User: How does this minibinder sit on its target, a DUF982 domain-containing protein?

Target: MKPDLFRRPVTILVGLGFPAEVRSVMDAYRHLAEWPASLRDTAHSIALKACRAALRGEIEAETARGLFAAFAEKHDLLAPDTDVIAASSRRHDKDPHVR

Starting binder: SPPYTARELISMLARLAIRLADVKDAGAEGEDPGVTARKLRQVERRLDRLEREIEELAREAPTEEVRRAIADARIVRETLNN

Predicted complex (target, then binder):
């Protein structure tokens, strides 16, 4: 249970584009469990199973982090780091920010 | 020394697993079957090669981190088959 913390958070965009830090397997699992049923694809299923396995101690938290991050990347949820934003031309998605 | 750490191999495995899922979903959504089949073969070959690289790393550097990576890779692969 205690070793479900990620070494580094996965920052995703939620709601109207607010950043949220996903810091643990439990956090990732909650996001996946709340994912709209009509949008649950195979990537969602894989990430959810990985998080469940990590909560049961069957795989490392970092492995589940990798699957969750890849799911988030597929769905254009990843918020880039500040350095990435400054270094790249523009954000790649058209996510409406709160402003 | 090996070209990748266990963490890097698991990250690569995770990206390939999601790529495979994406290709399968695109096929189910009506992408050309020939294109889908080609993409599936390509990703599956890369996934198989990556798993072999993890197993070879375990033989050459049998650390606890690498052993855990082997166990994790098997579980991730099982989720792709279900």

Advisor: All structures and binding changes here are computed by a model, not measured. On binder helix 1, Ile10, Ala14, Ile18 and Ala21 cover a largely nonpolar target patch including Ala43, Thr63, Leu67 and Ala70, while Asp22 and Asp25 pair with target Lys74. Along helix 3, Arg68 pairs with target Glu60, and Val76 and Leu80 rest against target Leu67 and Ile46.

User: What happens with glutamate in place of the binder's Ala17 and asparagine in place of Asp25?

Advisor: The variant ranks far worse, with no reliable pose. Ala17 grazes target Ile46 and Leu67, probably poor company for a charge, while Asp25 hydrogen-bonds to target Thr42. Either change could be responsible.

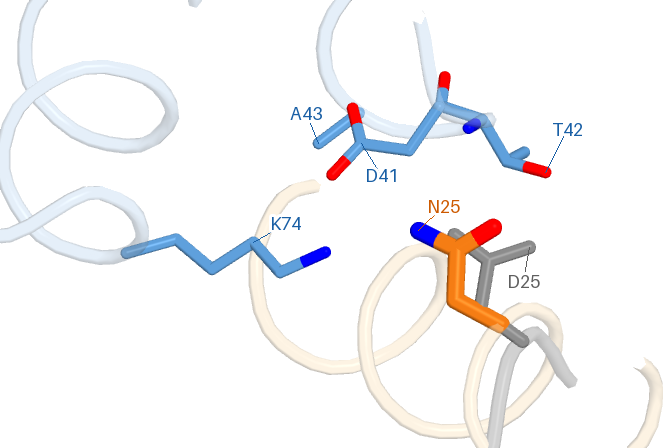
Asparagine (orange) in place of Asp25 (gray), overlaid on the earlier pose, with target Asp41, Thr42 and Lys74 (blue). In every panel, a dashed line is a polar contact in that particular model; the description keeps to bonds found in a majority of the models.

User: And lysine in place of Asp72?

Advisor: It is predicted to destabilize the complex greatly. On helix 3, Asp72 hydrogen-bonds to target Thr63 and the Glu60 backbone. Lysine cannot accept such bonds and may be too long; its placement is uncertain.

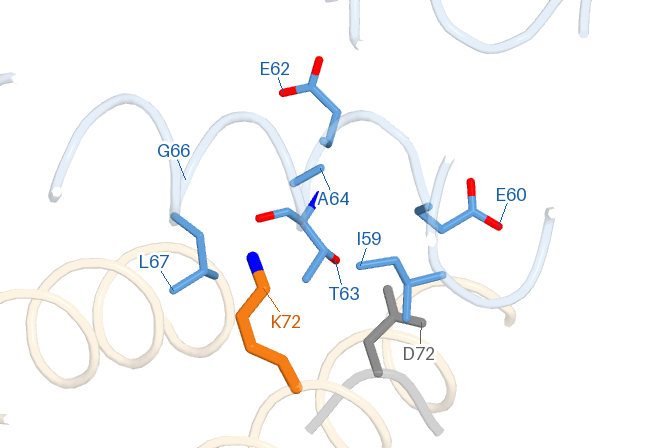
Lysine in place of Asp72, overlaid on the earlier pose, near target Ile59, Glu60 and Thr63.

User: Histidine in place of Arg15, with glutamate in place of Ile18?

Advisor: This ranks far worse and docks unconvincingly. Arg15 has no steady partner, but Ile18 nestles against target Ala43, Ala70 and Lys74. Burying a charge there is a plausible cause, though not isolated.

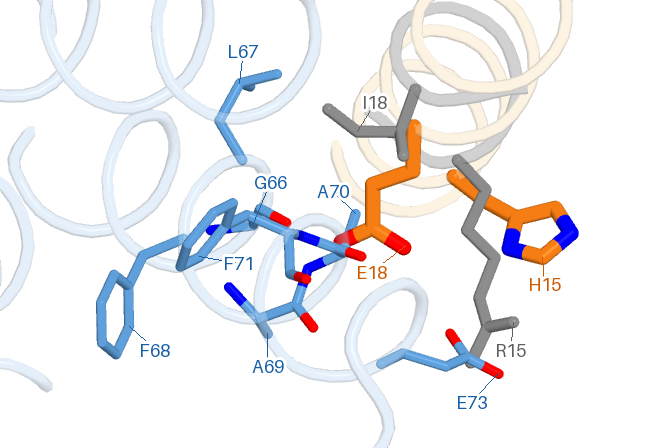
Histidine and glutamate in place of Arg15 and Ile18, overlaid on the earlier pose, near target Ala70 and Glu73.

User: Aspartate in place of Glu64?

Advisor: It ranks better and becomes the current lead. Neither helix 3 residue keeps a target contact. Elsewhere, binder Arg7 meets target Arg7 and Asp25 loses its salt bridge, which hardly explains the gain.

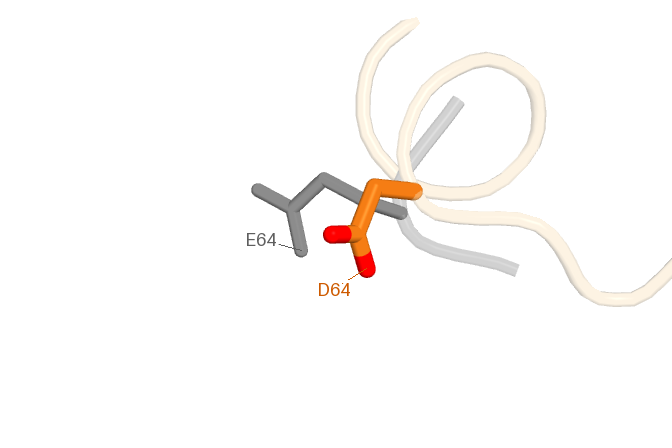
Aspartate in place of Glu64.

User: Alanine in place of Glu31, plus serine in place of Glu53?

Advisor: The pair is predicted to stabilize the complex and is kept. These loop and helix 2 positions lack steady target partners before and after, so contacts offer no explanation.

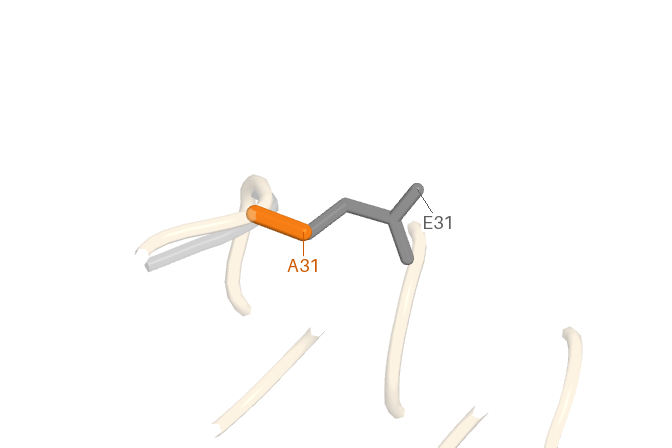
Alanine in place of Glu31.

User: What about leucine in place of binder Arg7 and proline in place of Arg68?

Advisor: They rank far worse, leaving the pose unresolved. Leucine removes a like charge near target Arg7, but proline sacrifices the salt bridge to target Glu60 and may distort helix 3.

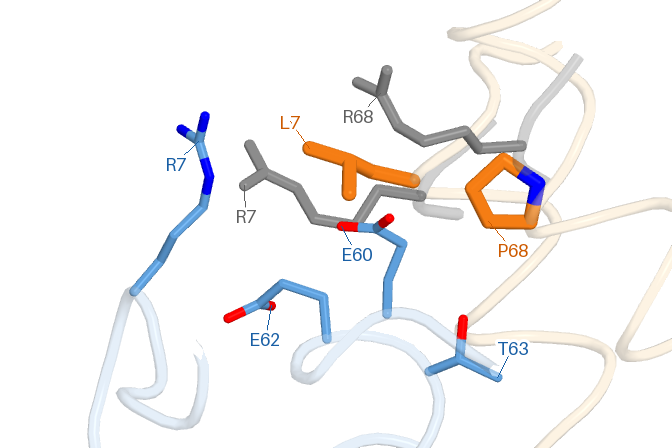
Leucine and proline in place of Arg7 and Arg68, overlaid on the earlier pose, near target Arg7 and Glu60.

User: Asparagine in place of Asp25, alone?

Advisor: Even alone, it ranks far worse, without a dependable pose. Asp25 hydrogen-bonds to the side chain and backbone of target Thr42, where a helix begins. Helix starts often welcome negative charge, which may explain why neutral asparagine falls short despite target Asp41 nearby.

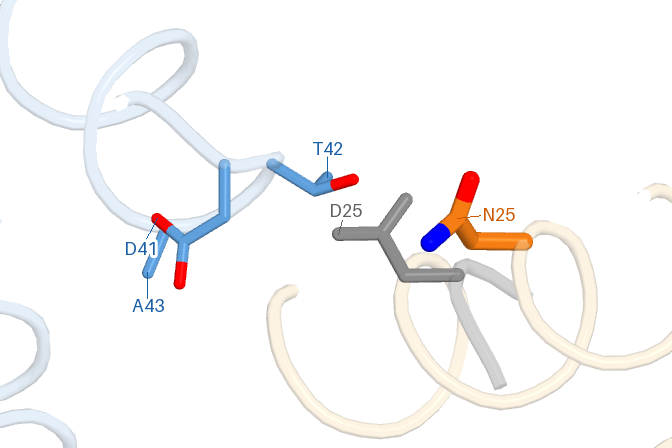
Asparagine in place of Asp25, beside target Asp41, Thr42 and Ala43.

User: Methionine in place of Ala14 and tyrosine in place of Val76?

Advisor: Together they are predicted to destabilize the complex severely. Both original residues touch target Leu67, and Ala14 also meets target Gly66. No clear pose emerges, perhaps because bulkier groups hold the helices apart.

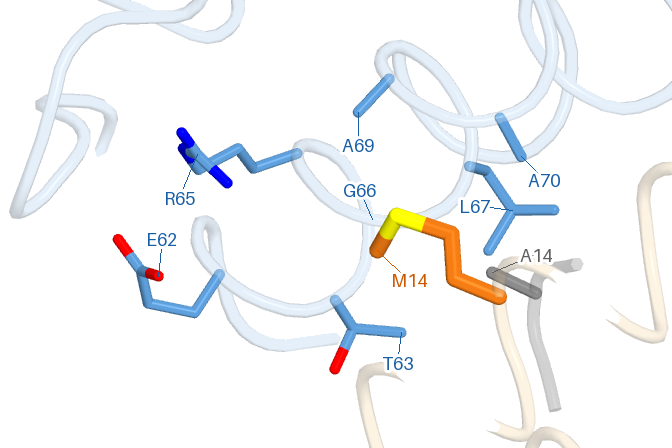
Methionine in place of Ala14, overlaid on the earlier pose, near target Gly66 and Leu67.

User: Lysine in place of Arg15, with valine in place of Arg68?

Advisor: That ranks far worse. In the current lead, these arginines form salt bridges with target Glu73 and Glu60, and both bridges vanish. Valine touches target Glu60, Glu62 and Thr63, but the binder shifts, and its Ile10 and Ala14 lose their packing.

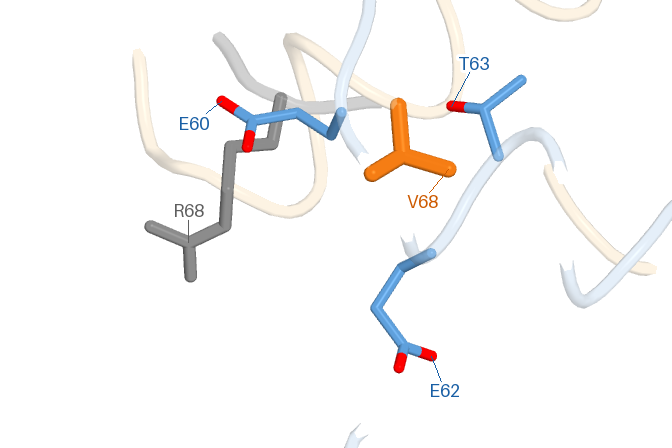
Valine in place of Arg68 near target Glu60, Glu62 and Thr63, the old binder overlaid on the new pose.

User: Serine in place of Asp25 and arginine in place of Ile75?

Advisor: The variant ranks far worse and cannot be placed reliably. Serine removes the carboxylate beside target Thr42, while arginine puts charge where helix 3 meets target Ile59. Both could contribute.

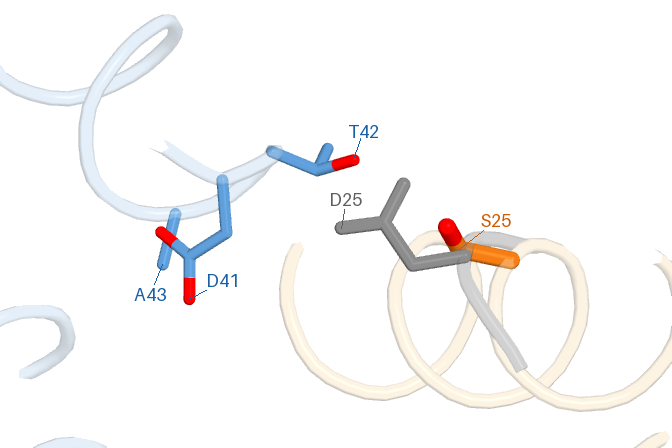
Serine in place of Asp25, beside target Asp41, Thr42 and Ala43.

User: Valine in place of Arg15, plus tyrosine in place of Leu80?

Advisor: This ranks better, and both join the current lead. Valine trades the bridge to target Glu73 for glancing contact with target Ala70, Val84 and Ala86. Tyrosine, like leucine, leans on target Ile46. Neither earns the credit separately.

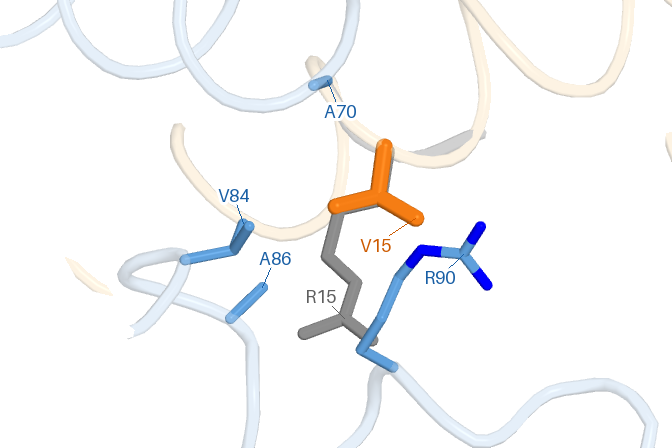
Valine in place of Arg15 near target Ala70, Val84 and Ala86, the old binder overlaid on the new pose.

User: Methionine in place of Ile18?

Advisor: The change is predicted to destabilize the complex markedly. Methionine retains target Ala43, Ile46 and Ala70, loses Lys74, and reaches Leu67 and Phe71. This patch may prefer a compact, branched side chain to a flexible one with greater reach.

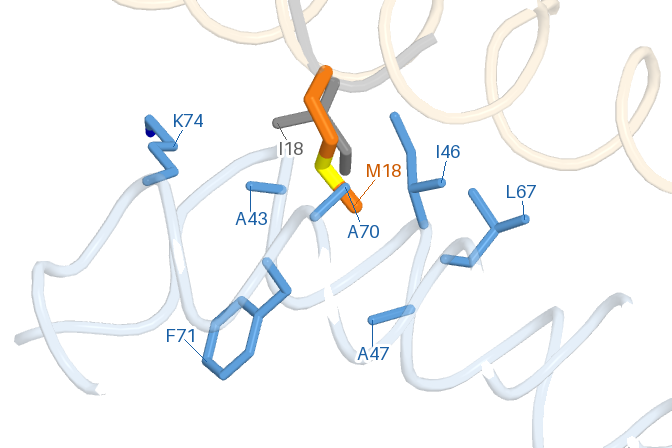
Methionine in place of Ile18, among target Ala43, Ile46, Leu67, Ala70 and Phe71.

User: Tyrosine in place of Arg68?

Advisor: It ranks far worse, with no trustworthy pose. Tyrosine cannot form arginine's salt bridge with target Glu60. Proline and valine also lack the charge, suggesting this pairing anchors helix 3.

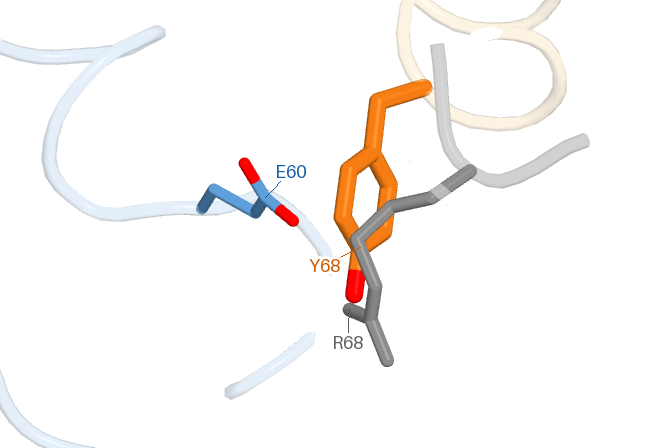
Tyrosine in place of Arg68, overlaid on the earlier pose, near target Glu60.

User: Alanine in place of Ser11?

Advisor: The ranking is about the same, so serine stays. Its contact from helix 1 to target Ile85 disappears with alanine and seems dispensable.

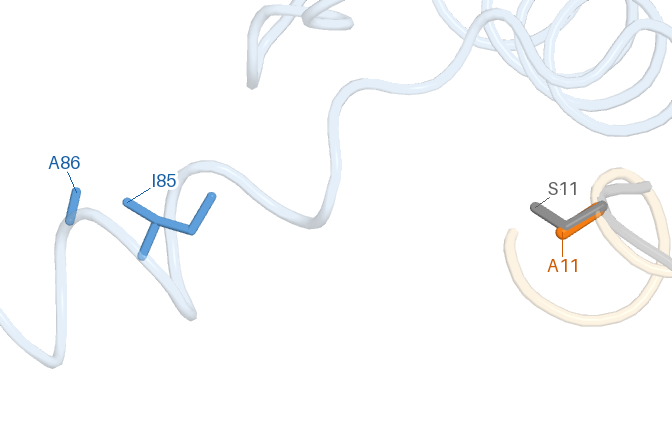
Alanine in place of Ser11, near target Ile85 and Ala86.

User: How about leucine in place of Asp72?

Advisor: Leucine is predicted to stabilize the complex and is carried forward. It gives up aspartate's hydrogen bonds but still touches target Thr63, and removes a negative charge near target Glu60. The binder shifts: Ala17, Ile18 and Ala21 gain target Ile46, Leu67 and Ala43, respectively, while Ile10 and Ala14 lose contacts. Given lysine's result, this spot appears to prefer an uncharged, hydrophobic residue.

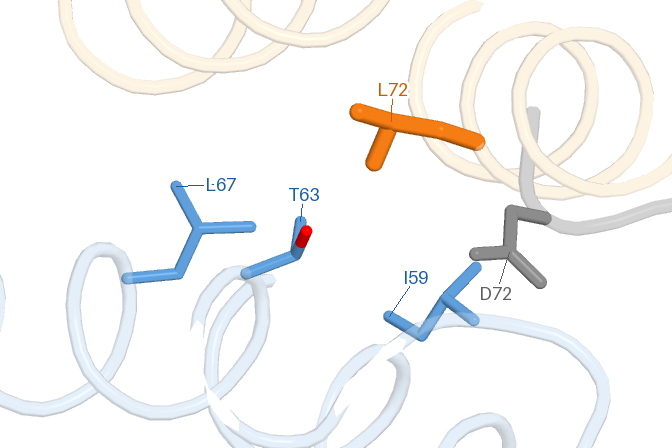
Leucine in place of Asp72 near target Ile59, Thr63 and Leu67, the old binder overlaid on the new pose.

User: Glutamate in place of Arg46?

Advisor: It ranks level with the current lead and is not kept. Neither residue engages the target from helix 2, probably why reversing the charge matters little.

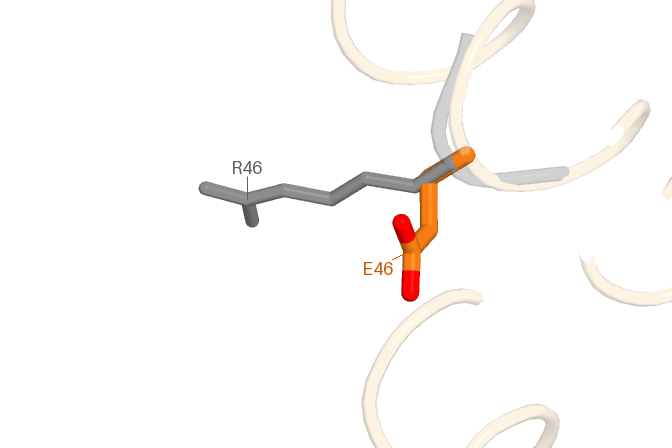
Glutamate in place of Arg46.

User: Valine in place of Ile18?

Advisor: The ranking hardly moves, and isoleucine remains. Valine keeps target Ala70 but loses target Leu67, consistent with branched shape mattering more than reach.

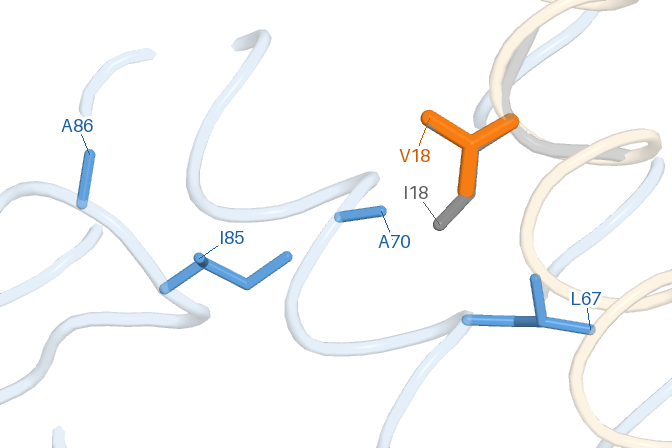
Valine in place of Ile18, near target Leu67 and Ala70.

User: Tryptophan in place of Ile18, with tyrosine in place of Ala71?

Advisor: The pair ranks worse. Tryptophan holds target Ala70 but not Leu67. On helix 3, Ala71 touches target Glu58; tyrosine adds a hydrogen bond there and reaches target Ala53 and Ile59. Tryptophan's bulk may outweigh those additions, but the effects cannot be separated.

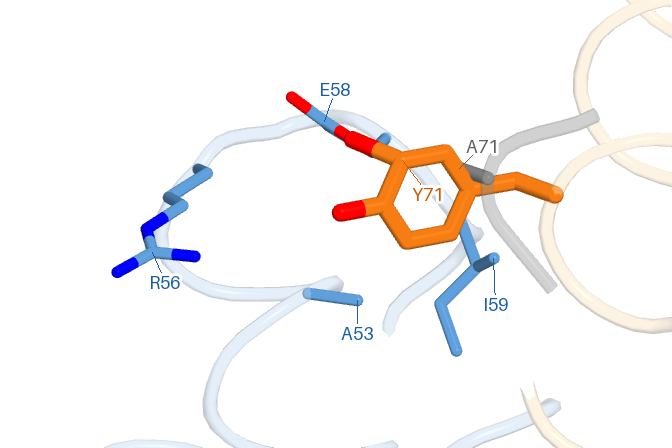
Tyrosine in place of Ala71, near target Ala53, Glu58 and Ile59.

User: Tyrosine in place of Ala17 and glutamine in place of Lys24?

Advisor: These helix 1 changes are predicted to destabilize the complex sharply. Tyrosine extends alanine's contact with target Ile46 to Leu67, and glutamine adds a hydrogen bond where lysine touches target Thr42. However, binder Leu72 and Thr79 lose target Thr63 and Ile46, so the ring may wedge helix 3 away.

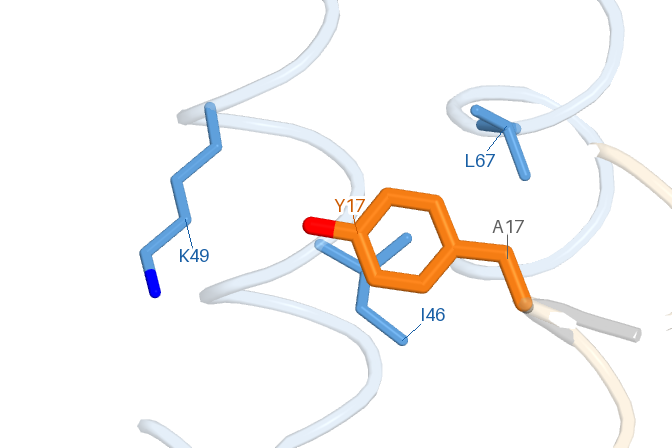
Tyrosine in place of Ala17, near target Ile46, Lys49 and Leu67.

User: Which design ranks best overall?

Advisor: The current lead, carrying Val15, Ala31, Ser53, Asp64, Leu72 and Tyr80, ranks far better than the start and has a confidently predicted interface.

Final binder: SPPYTARELISMLAVLAIRLADVKDAGAEGADPGVTARKLRQVERRLDRLERSIEELAREAPTDEVRRAIALARIVRETYNN

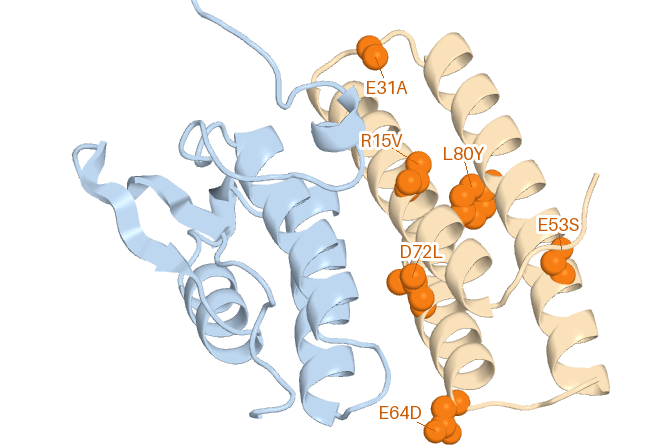
The final complex, target pale blue and binder pale orange, with side chains that differ from the start as orange spheres.

User: What does this target want from a binder?

Advisor: The predictions favor a compact hydrophobic center between two charged anchors: binder Asp25, facing target Thr42 and Lys74, and binder Arg68, facing target Glu60. Between them, they favor isoleucine or valine at 18 against target Ala70, and leucine at 72 against target Thr63. Binder Ala17 and Thr79 flank target Ile46, while Ala21 fits against target Thr42 and Ala43.

They argue against neutralizing either anchor, lysine at 72 and methionine at 18. Less certainly, since those changes come in pairs, they disfavor charge at 17, 18 or 75 and extra bulk at 14, 17, 18 or 76. Larger side chains can touch more of this target and still rank worse.